Engineer: The binder covers a largely hydrophobic surface of helices and loops, with some charged residues, on an Rrf2 family transcriptional regulator from an Actinomycetota bacterium.

Target: MERLSGMWGTSKSRWAVHLTRQSDYGVRAVLHLANLTYGDVVQTREIAAQESIPAKYLPSIIRTLARAGLIRTMRGNQGGVTLARPPEEINLREVIEAIEGPIVLVQCMKGPSQCAHEDDCTFLPVCEDIQGMMVSQLESTTFADLASGVDVKTRDAVKSASPGRKRSPRTVGRGGGSQLGPVT

Starting binder: GQEEVLAELDALAAGLSPAARRVYEGFRDQFRENTKKYSPEQRRIMNELFRETMLPFLRLYRSLSQ

Folding the sequences together gives this model.
């Protein structure tokens, strides 16, 4: 494994798409939105809590996804995030590349000078095949596909969200505090 | 060999959602087909490279299935 990386003088860090934790969190965030009714707006904090994404990472990921045109952000009391396009129009490659940059398996695939310098240029077609398979599969995988097992929680949330889903829960905590306030 | 690599990856894929497992299985099946056109020496490298390429994706897909 490590010997293969070092053999070609490529970056020691990666053999595949650079899938950091930011990619994981970004894909989870988009999938969360894809599991909702299209057009639903949710708060960034709610996504972080429900998807177990550390709150300190999600804001920058949201900005990155918004710049790529994959989600939209809205300000104000009714603000939050929503998908910018239907989930069947968003593929996995788009989200990963927005976060990690262009998909390049190994640096030796960038130029003939890498292959012309190496005695074993016979492996470049193998690397190109693997990269091609990876890119093709990411492009063909939409967030509608990933959400194809949409569970009843999305449907139940719509049914139970009839009235008062906004601020009603918060009155409970403040109500207790106002009890103390008035008593003086 | 290839059989060992694919057995390892298949075991990691067993915990995925049905949708994510189908994506992995598409990769695996295409990889098996594509290896047939290469020499035994190229296939050894191809097996190792496929493993290193797929491990990050399987970790991603597993986290989505949690």
């Amino acid at each position: 494994m490590e010997r293969l990386s070092g053999m070609w003088g490529t970056s020691k860090s990666r053999w595949a798409v650079h899938l950091t934790r930011q990619s994981d969190y970004g894909v989870r965030a988009v999938l969360h939105l894809a599991n909702l009714t299209y057009g639903d707006v949710v708060q960034t904090r709610e996504i972080a809590a429900q998807e177990s994404i550390p709150a300190k990472y999600l804001p920058s990921i949201i900005r990155t996804l918004a710049r790529a045109g994959l989600i939209r952000t809205m300000r104000g009391n009714q603000g939050g995030v929503t998908l910018a396009r239907p989930p069947e129009e968003i593929n996995l490659r788009e989200v990963i590349e927005a976060i990690e940059g262009p998909i390049v398996l190994v640096q030796c695939m960038k130029g003939p000078s890498q292959c012309a310098h190496e005695d074993d240029c016979t492996f470049l077609p193998v690397c190109e095949d693997i990269q091609g398979m990876m890119v093709s599969q990411l492009e063909s995988t939409t967030f509608a596909d990933l959400a194809s097992g949409v569970d009843v929680k999305t449907r139940d949330a719509v049914k139970s969200a009839s009235p008062g889903r906004k601020r009603s829960p918060r009155t409970v905590g403040r109500g207790g505090g106002s009890q103390l306030g008035p008593v003086t | 060999g290839q059989e060992e690599v694919l057995a390892e990856l298949d075991a990691l894929a067993a915990g995925l959602s049905p949708a994510a497992r189908r994506v992995y299985e598409g990769f695996r099946d295409q990889f098996r087909e594509n290896t047939k056109k290469y020499s035994p020496e190229q296939r050894r490298i191809m097996n190792e490279l496929f493993r290193e390429t797929m491990l990050p994706f399987l970790r991603l897909y597993r986290s989505l299935s949690q």

Analyst: The binder meets it with helices 2 and 3 and the loop between them. All structures and outcomes here come from computation, not measurement.

Engineer: Is binding worse after p.Phe27Met and p.Ile45Phe than at the start?

Analyst: No, it is predicted to be better, and both swaps enter the working design. In helix 2, Met27 trades target Met133 for Leu138. In helix 3, Phe45 leaves target Leu4, keeps Phe123 and reaches Trp8, Trp15, Val126 and Cys127. The ring plausibly fills this aromatic patch better, though neither swap is tested alone.

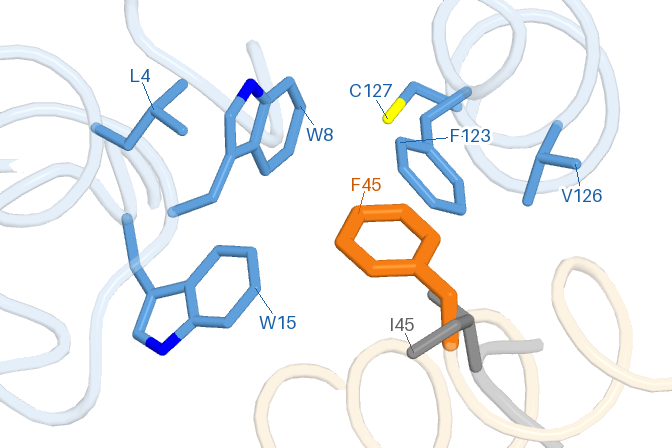
p.Ile45Phe near target Trp15, Phe123 and Val126, with the old side chain gray, the new orange and target residues blue. Throughout, dashed lines are the polar contacts of just the one model drawn; only those that persist from model to model count as bonds in the text.

Engineer: How does p.Ser63Asp, in helix 3, change binding?

Analyst: It erodes predicted binding, so Ser63 stays. Serine hydrogen-bonds to target Arg28 beside Asp24. Aspartate loses that bond and probably repels Asp24.

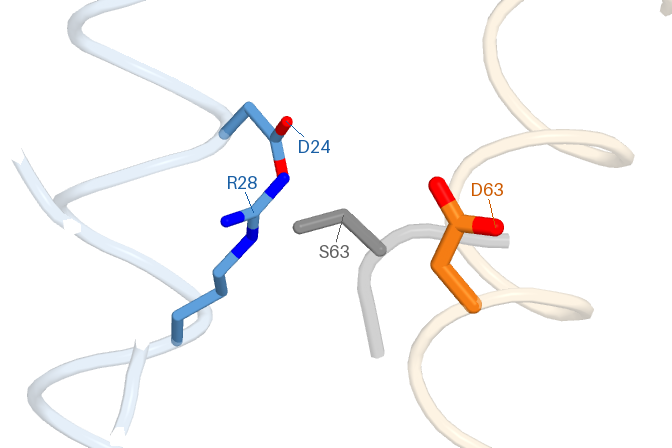
p.Ser63Asp with target Asp24 and Arg28.

Engineer: Where do p.Val23Thr, p.Phe31Leu, p.Thr53Pro and p.Phe57Leu leave the binder?

Analyst: Far behind the working design in the predictions, so none is kept. The binder shifts. Thr23 moves from target Thr141 to Gln137, Leu31 loses Met133, and Leu57 keeps its partners. Pro53 trades target Leu105 for Trp15 and Val17 and may distort helix 3, but the blame cannot be divided.

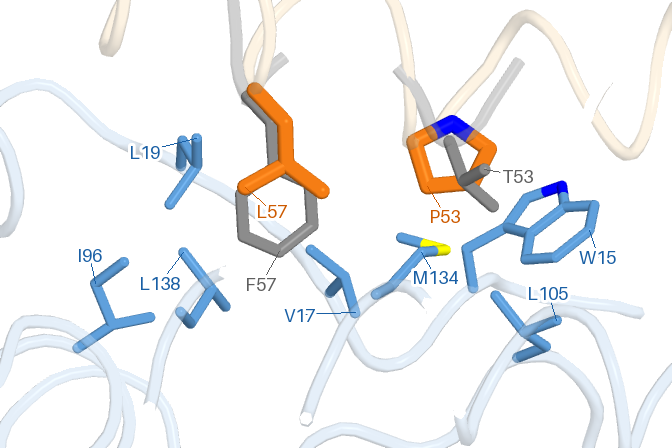
p.Phe57Leu and p.Thr53Pro with target Val17, Leu19 and Met134.

Engineer: Is binding worse after p.Glu48Gly and p.Ser63Ile?

Analyst: Yes, it is predicted to be worse, and both are dropped. Binder position 48 has no lasting contact either way, though glycine can loosen a helix. Ile63 touches target Arg28 but cannot replace serine's hydrogen bond. Either swap could matter.

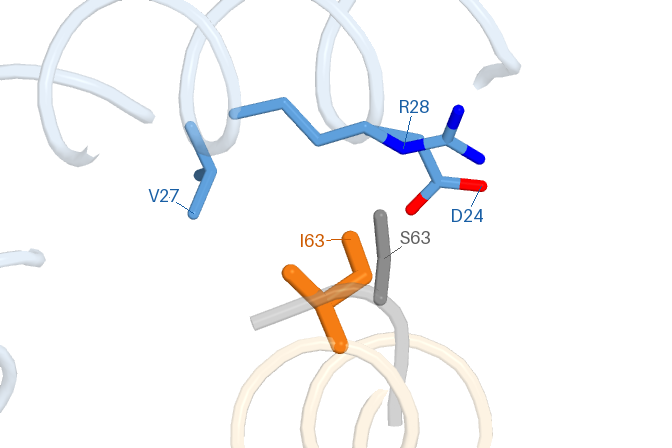
p.Ser63Ile with target Asp24, Val27 and Arg28.

Engineer: What does p.Asn34Leu, in helix 2, do?

Analyst: It boosts predicted binding and joins the working design. Asparagine hydrogen-bonds to target Asp129; leucine rests against Asp129 and also reaches Ile130. Covering that hydrophobic side chain seems worth more than the bond.

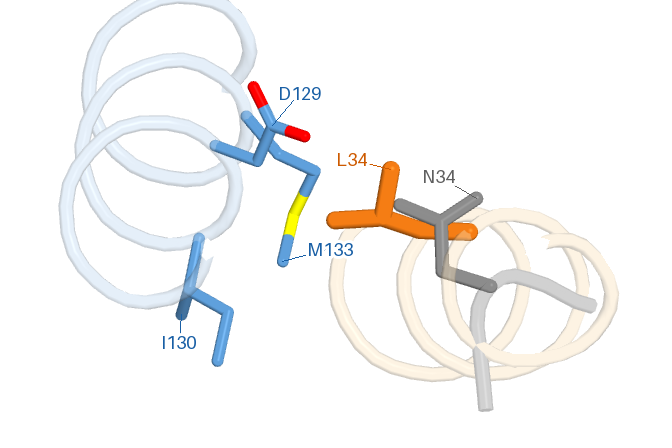
p.Asn34Leu with target Asp129, Ile130 and Met133.

Engineer: Where does a variant with p.Tyr38Leu, p.Leu49Phe, p.Phe50Leu and p.Glu52Arg stand?

Analyst: Far behind, as modelled, so this round is discarded. The binder settles differently. Leu38 loses the hydrogen bond to target Asp129, Phe49 leaves Trp15 and Cys127, and Leu50 loses a faint touch on Met133. Arg52, like glutamate, meets target Trp15. No single cause is isolated.

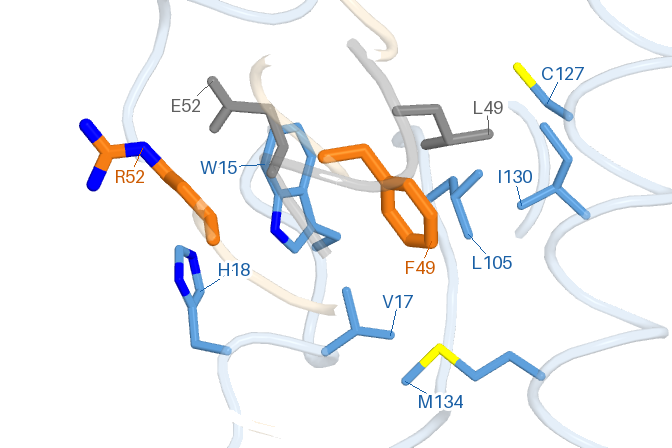
p.Leu49Phe and p.Glu52Arg with target Trp15, Leu105 and Ile130.

Engineer: Is binding worse after p.Val23Thr, p.Gly26Leu, p.Thr53Asn and p.Leu64Phe?

Analyst: No, it is predicted to be better, and all four carry forward. In helix 2, Thr23 keeps target Thr141, while Leu26 leans on Gln137, which glycine only grazes. In helix 3, Asn53 adds hydrogen bonds to the target backbone at Trp15 and Val17. Phe64 keeps target Val27, Leu31 and Leu146 but loses Leu92. The backbone bonds may help, though this round cannot apportion credit.

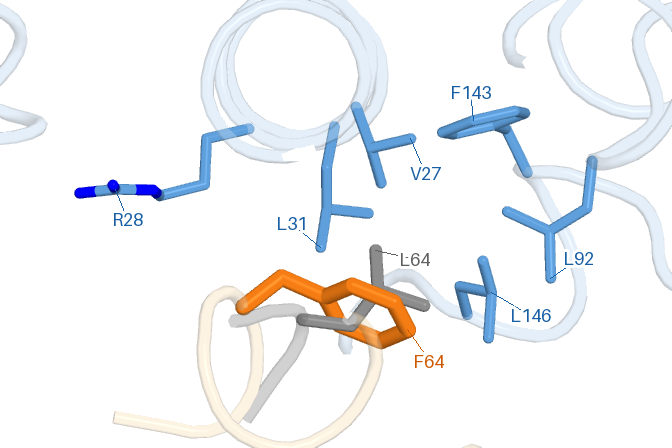
p.Leu64Phe with target Val27, Leu31 and Leu146.

Engineer: How does p.Arg59Tyr, in helix 3, affect binding?

Analyst: It weakens modelled binding, so Arg59 remains. Arginine forms a salt bridge with target Asp24 and hydrogen-bonds to the Leu19 backbone. Tyrosine gives up both to lie against target Trp8, apparently a poor exchange.

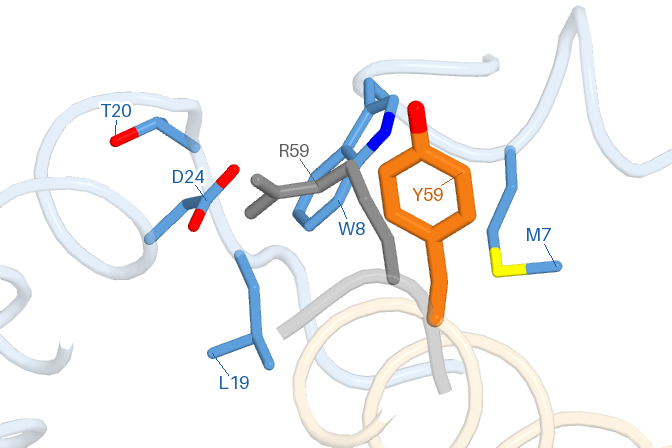
p.Arg59Tyr with target Trp8, Leu19 and Asp24.

Engineer: Where does p.Asn53Leu put the binder?

Analyst: Behind the working design, by prediction, so Asn53 is retained. Leucine still touches target Leu105 and Met134 and meets Trp15, but its side chain cannot hydrogen-bond. This suggests the target loop's backbone needs a polar partner here.

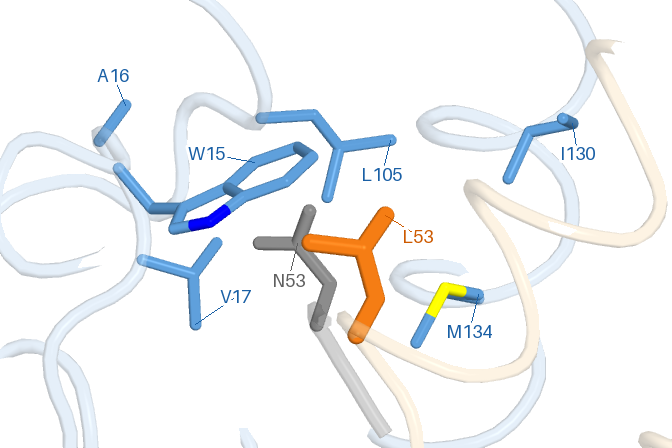
p.Asn53Leu with target Trp15, Val17 and Leu105.

Engineer: Is binding worse after p.Leu60Asn, in helix 3?

Analyst: Yes, it is expected to be worse, so leucine stays. Leu60 nestles among target Leu19, Ser23, Asp24, Val27 and Ile96, whereas asparagine merely brushes Asp24. A polar amide seems ill suited to this largely hydrophobic spot.

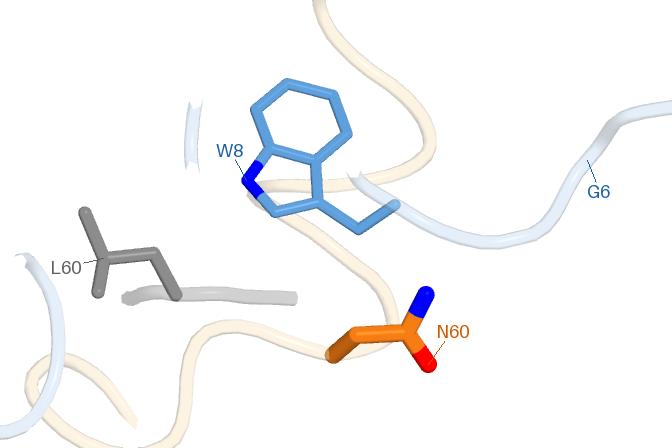
p.Leu60Asn with target Gly6 and Trp8, the old binder overlaid on the new pose.

Engineer: What is the effect of p.Tyr38Gly, in the loop?

Analyst: It lowers predicted binding and is not kept. Tyrosine covers target Val126 and hydrogen-bonds to Asp129. Glycine does neither, and the binder shifts, suggesting that tyrosine helps position it.

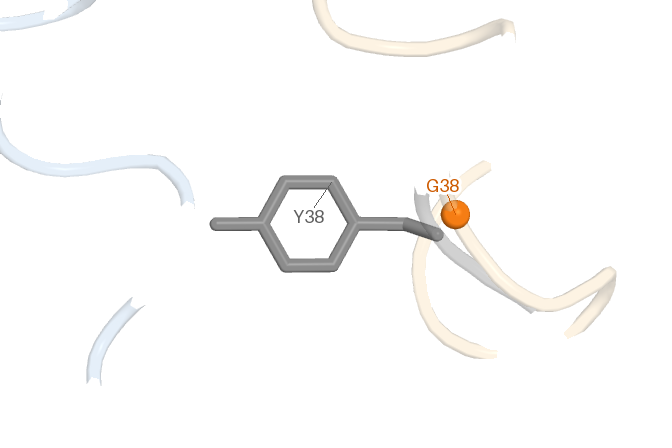
p.Tyr38Gly, with the old binder overlaid on the new pose and no target residue near enough to draw.

Engineer: How does a variant with p.Gln30Met and p.Leu49Glu compare?

Analyst: It is predicted to fall far behind, so neither is adopted. Met30 meets target Met133 just as glutamine does. Glu49 abandons leucine's contacts with target Trp15, Val106, Cys127 and Ile130 for a hydrogen bond to Ser13. Putting charge at that hydrophobic site is the likelier problem, though it is not tested alone.

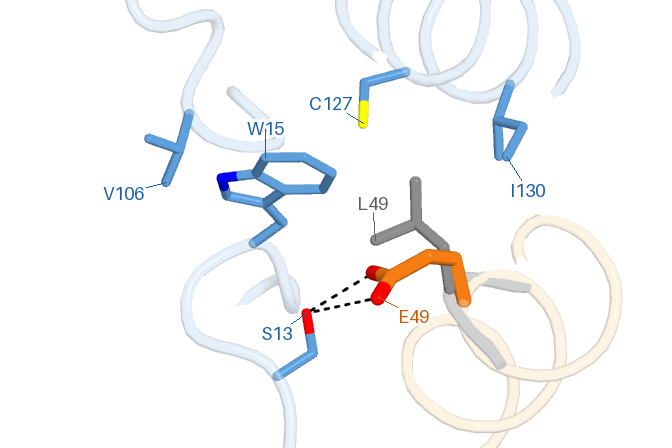
p.Leu49Glu with target Ser13, Trp15 and Ile130.

Engineer: Is binding worse after p.Glu52Ile, in helix 3?

Analyst: No, it is predicted to be about the same, and Glu52 stays. Glutamate skims target Trp15 and Ala16, while isoleucine rests on Trp8 and Ala16. Binder Leu49 meanwhile loses target Trp15, so gains and losses may cancel.

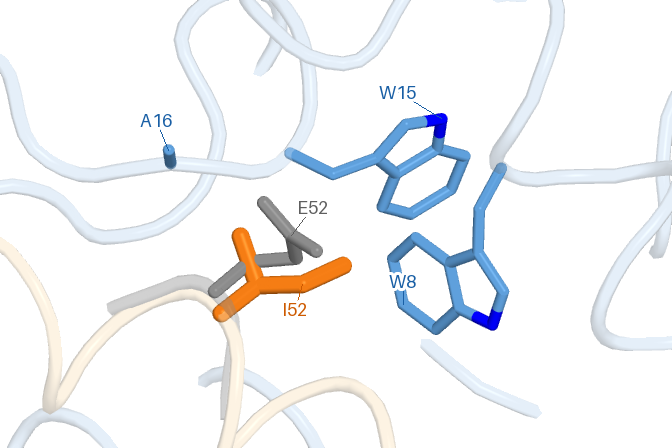
p.Glu52Ile with target Trp8, Trp15 and Ala16.

Engineer: How do p.Leu34Asn and p.Phe64Ile change binding?

Analyst: They erode predicted binding sharply and are dropped. The binder moves, with Asn34 leaving target Asp129 and Ile130 for Val126, and Ile64 losing Val27 and Leu31. Undoing the earlier leucine gain probably contributes, but isoleucine's share is unknown.

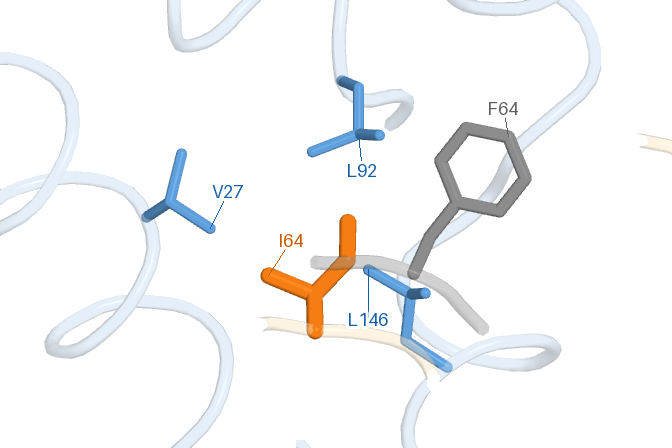
p.Phe64Ile with target Val27, Leu92 and Leu146, the old binder overlaid on the new pose.

Engineer: Where does p.Phe50Glu, in helix 3, leave things?

Analyst: Far behind in predicted binding, so Phe50 remains. Its ring lies against target Met133 and Met134, while glutamate finds no lasting partner. Neighbouring binder Leu49 also loses target Val106, Cys127 and Ile130, suggesting that the charge disturbs the wider hydrophobic patch.

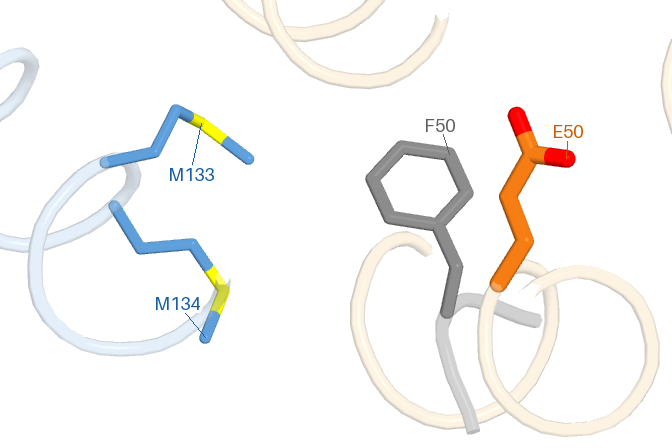
p.Phe50Glu with target Met133 and Met134.

Engineer: Is binding worse after p.Lys37His, p.Phe50Ile, p.Arg59Tyr and p.Leu60Val?

Analyst: Yes, it is predicted to be far worse, and none is kept. The placement is too uncertain to describe new contacts. Binder Lys37 only grazes target Asp129, but the other swaps replace residues that engage the methionines, Asp24 and the Leu19 region. Their separate effects are unresolved.

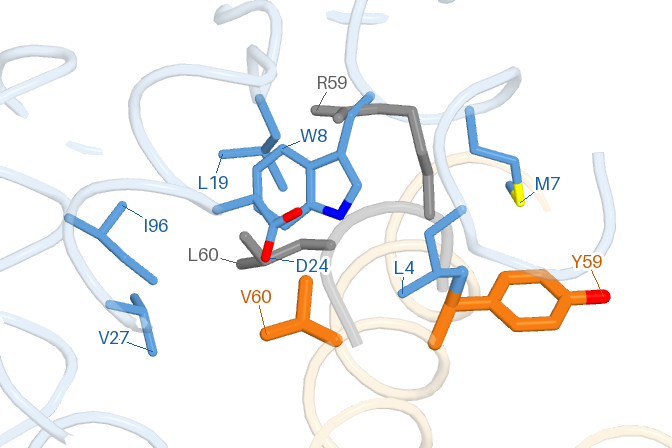
p.Leu60Val and p.Arg59Tyr with target Leu19, Asp24 and Val27.

Engineer: Which design is best overall?

Analyst: The one carrying p.Val23Thr, p.Gly26Leu, p.Phe27Met, p.Asn34Leu, p.Ile45Phe, p.Thr53Asn and p.Leu64Phe. It is predicted to bind far better than the start, with a confidently modelled interface.

Final binder: GQEEVLAELDALAAGLSPAARRTYELMRDQFRELTKKYSPEQRRFMNELFRENMLPFLRLYRSFSQ

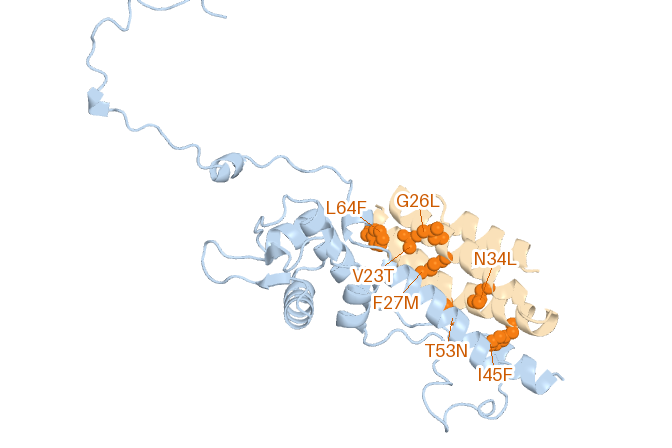
The final complex, with the target pale blue, the binder pale orange and side chains that differ from the start as orange spheres.

Engineer: What does this target want from a binder?

Analyst: The predictions favor hydrophobic coverage with well-placed polar partners. Binder Leu34 and Leu49 cover target Ile130, Phe50 meets Met133 and Met134, and Leu60 sits by Leu19 and Val27. Met27, Phe45 and Phe64 extend that coverage, although each arrives alongside other swaps.

For polar contacts, they favor binder Tyr38 at target Asp129, Asn53 at the Trp15 and Val17 backbone, Arg59 at Asp24, and Ser63 at Arg28. They disfavor acidic residues at binder positions 50, 63 and probably 49, a polar residue at 60, glycine at 38, and giving up the polar bonds at 53 or 59 for hydrophobic contact.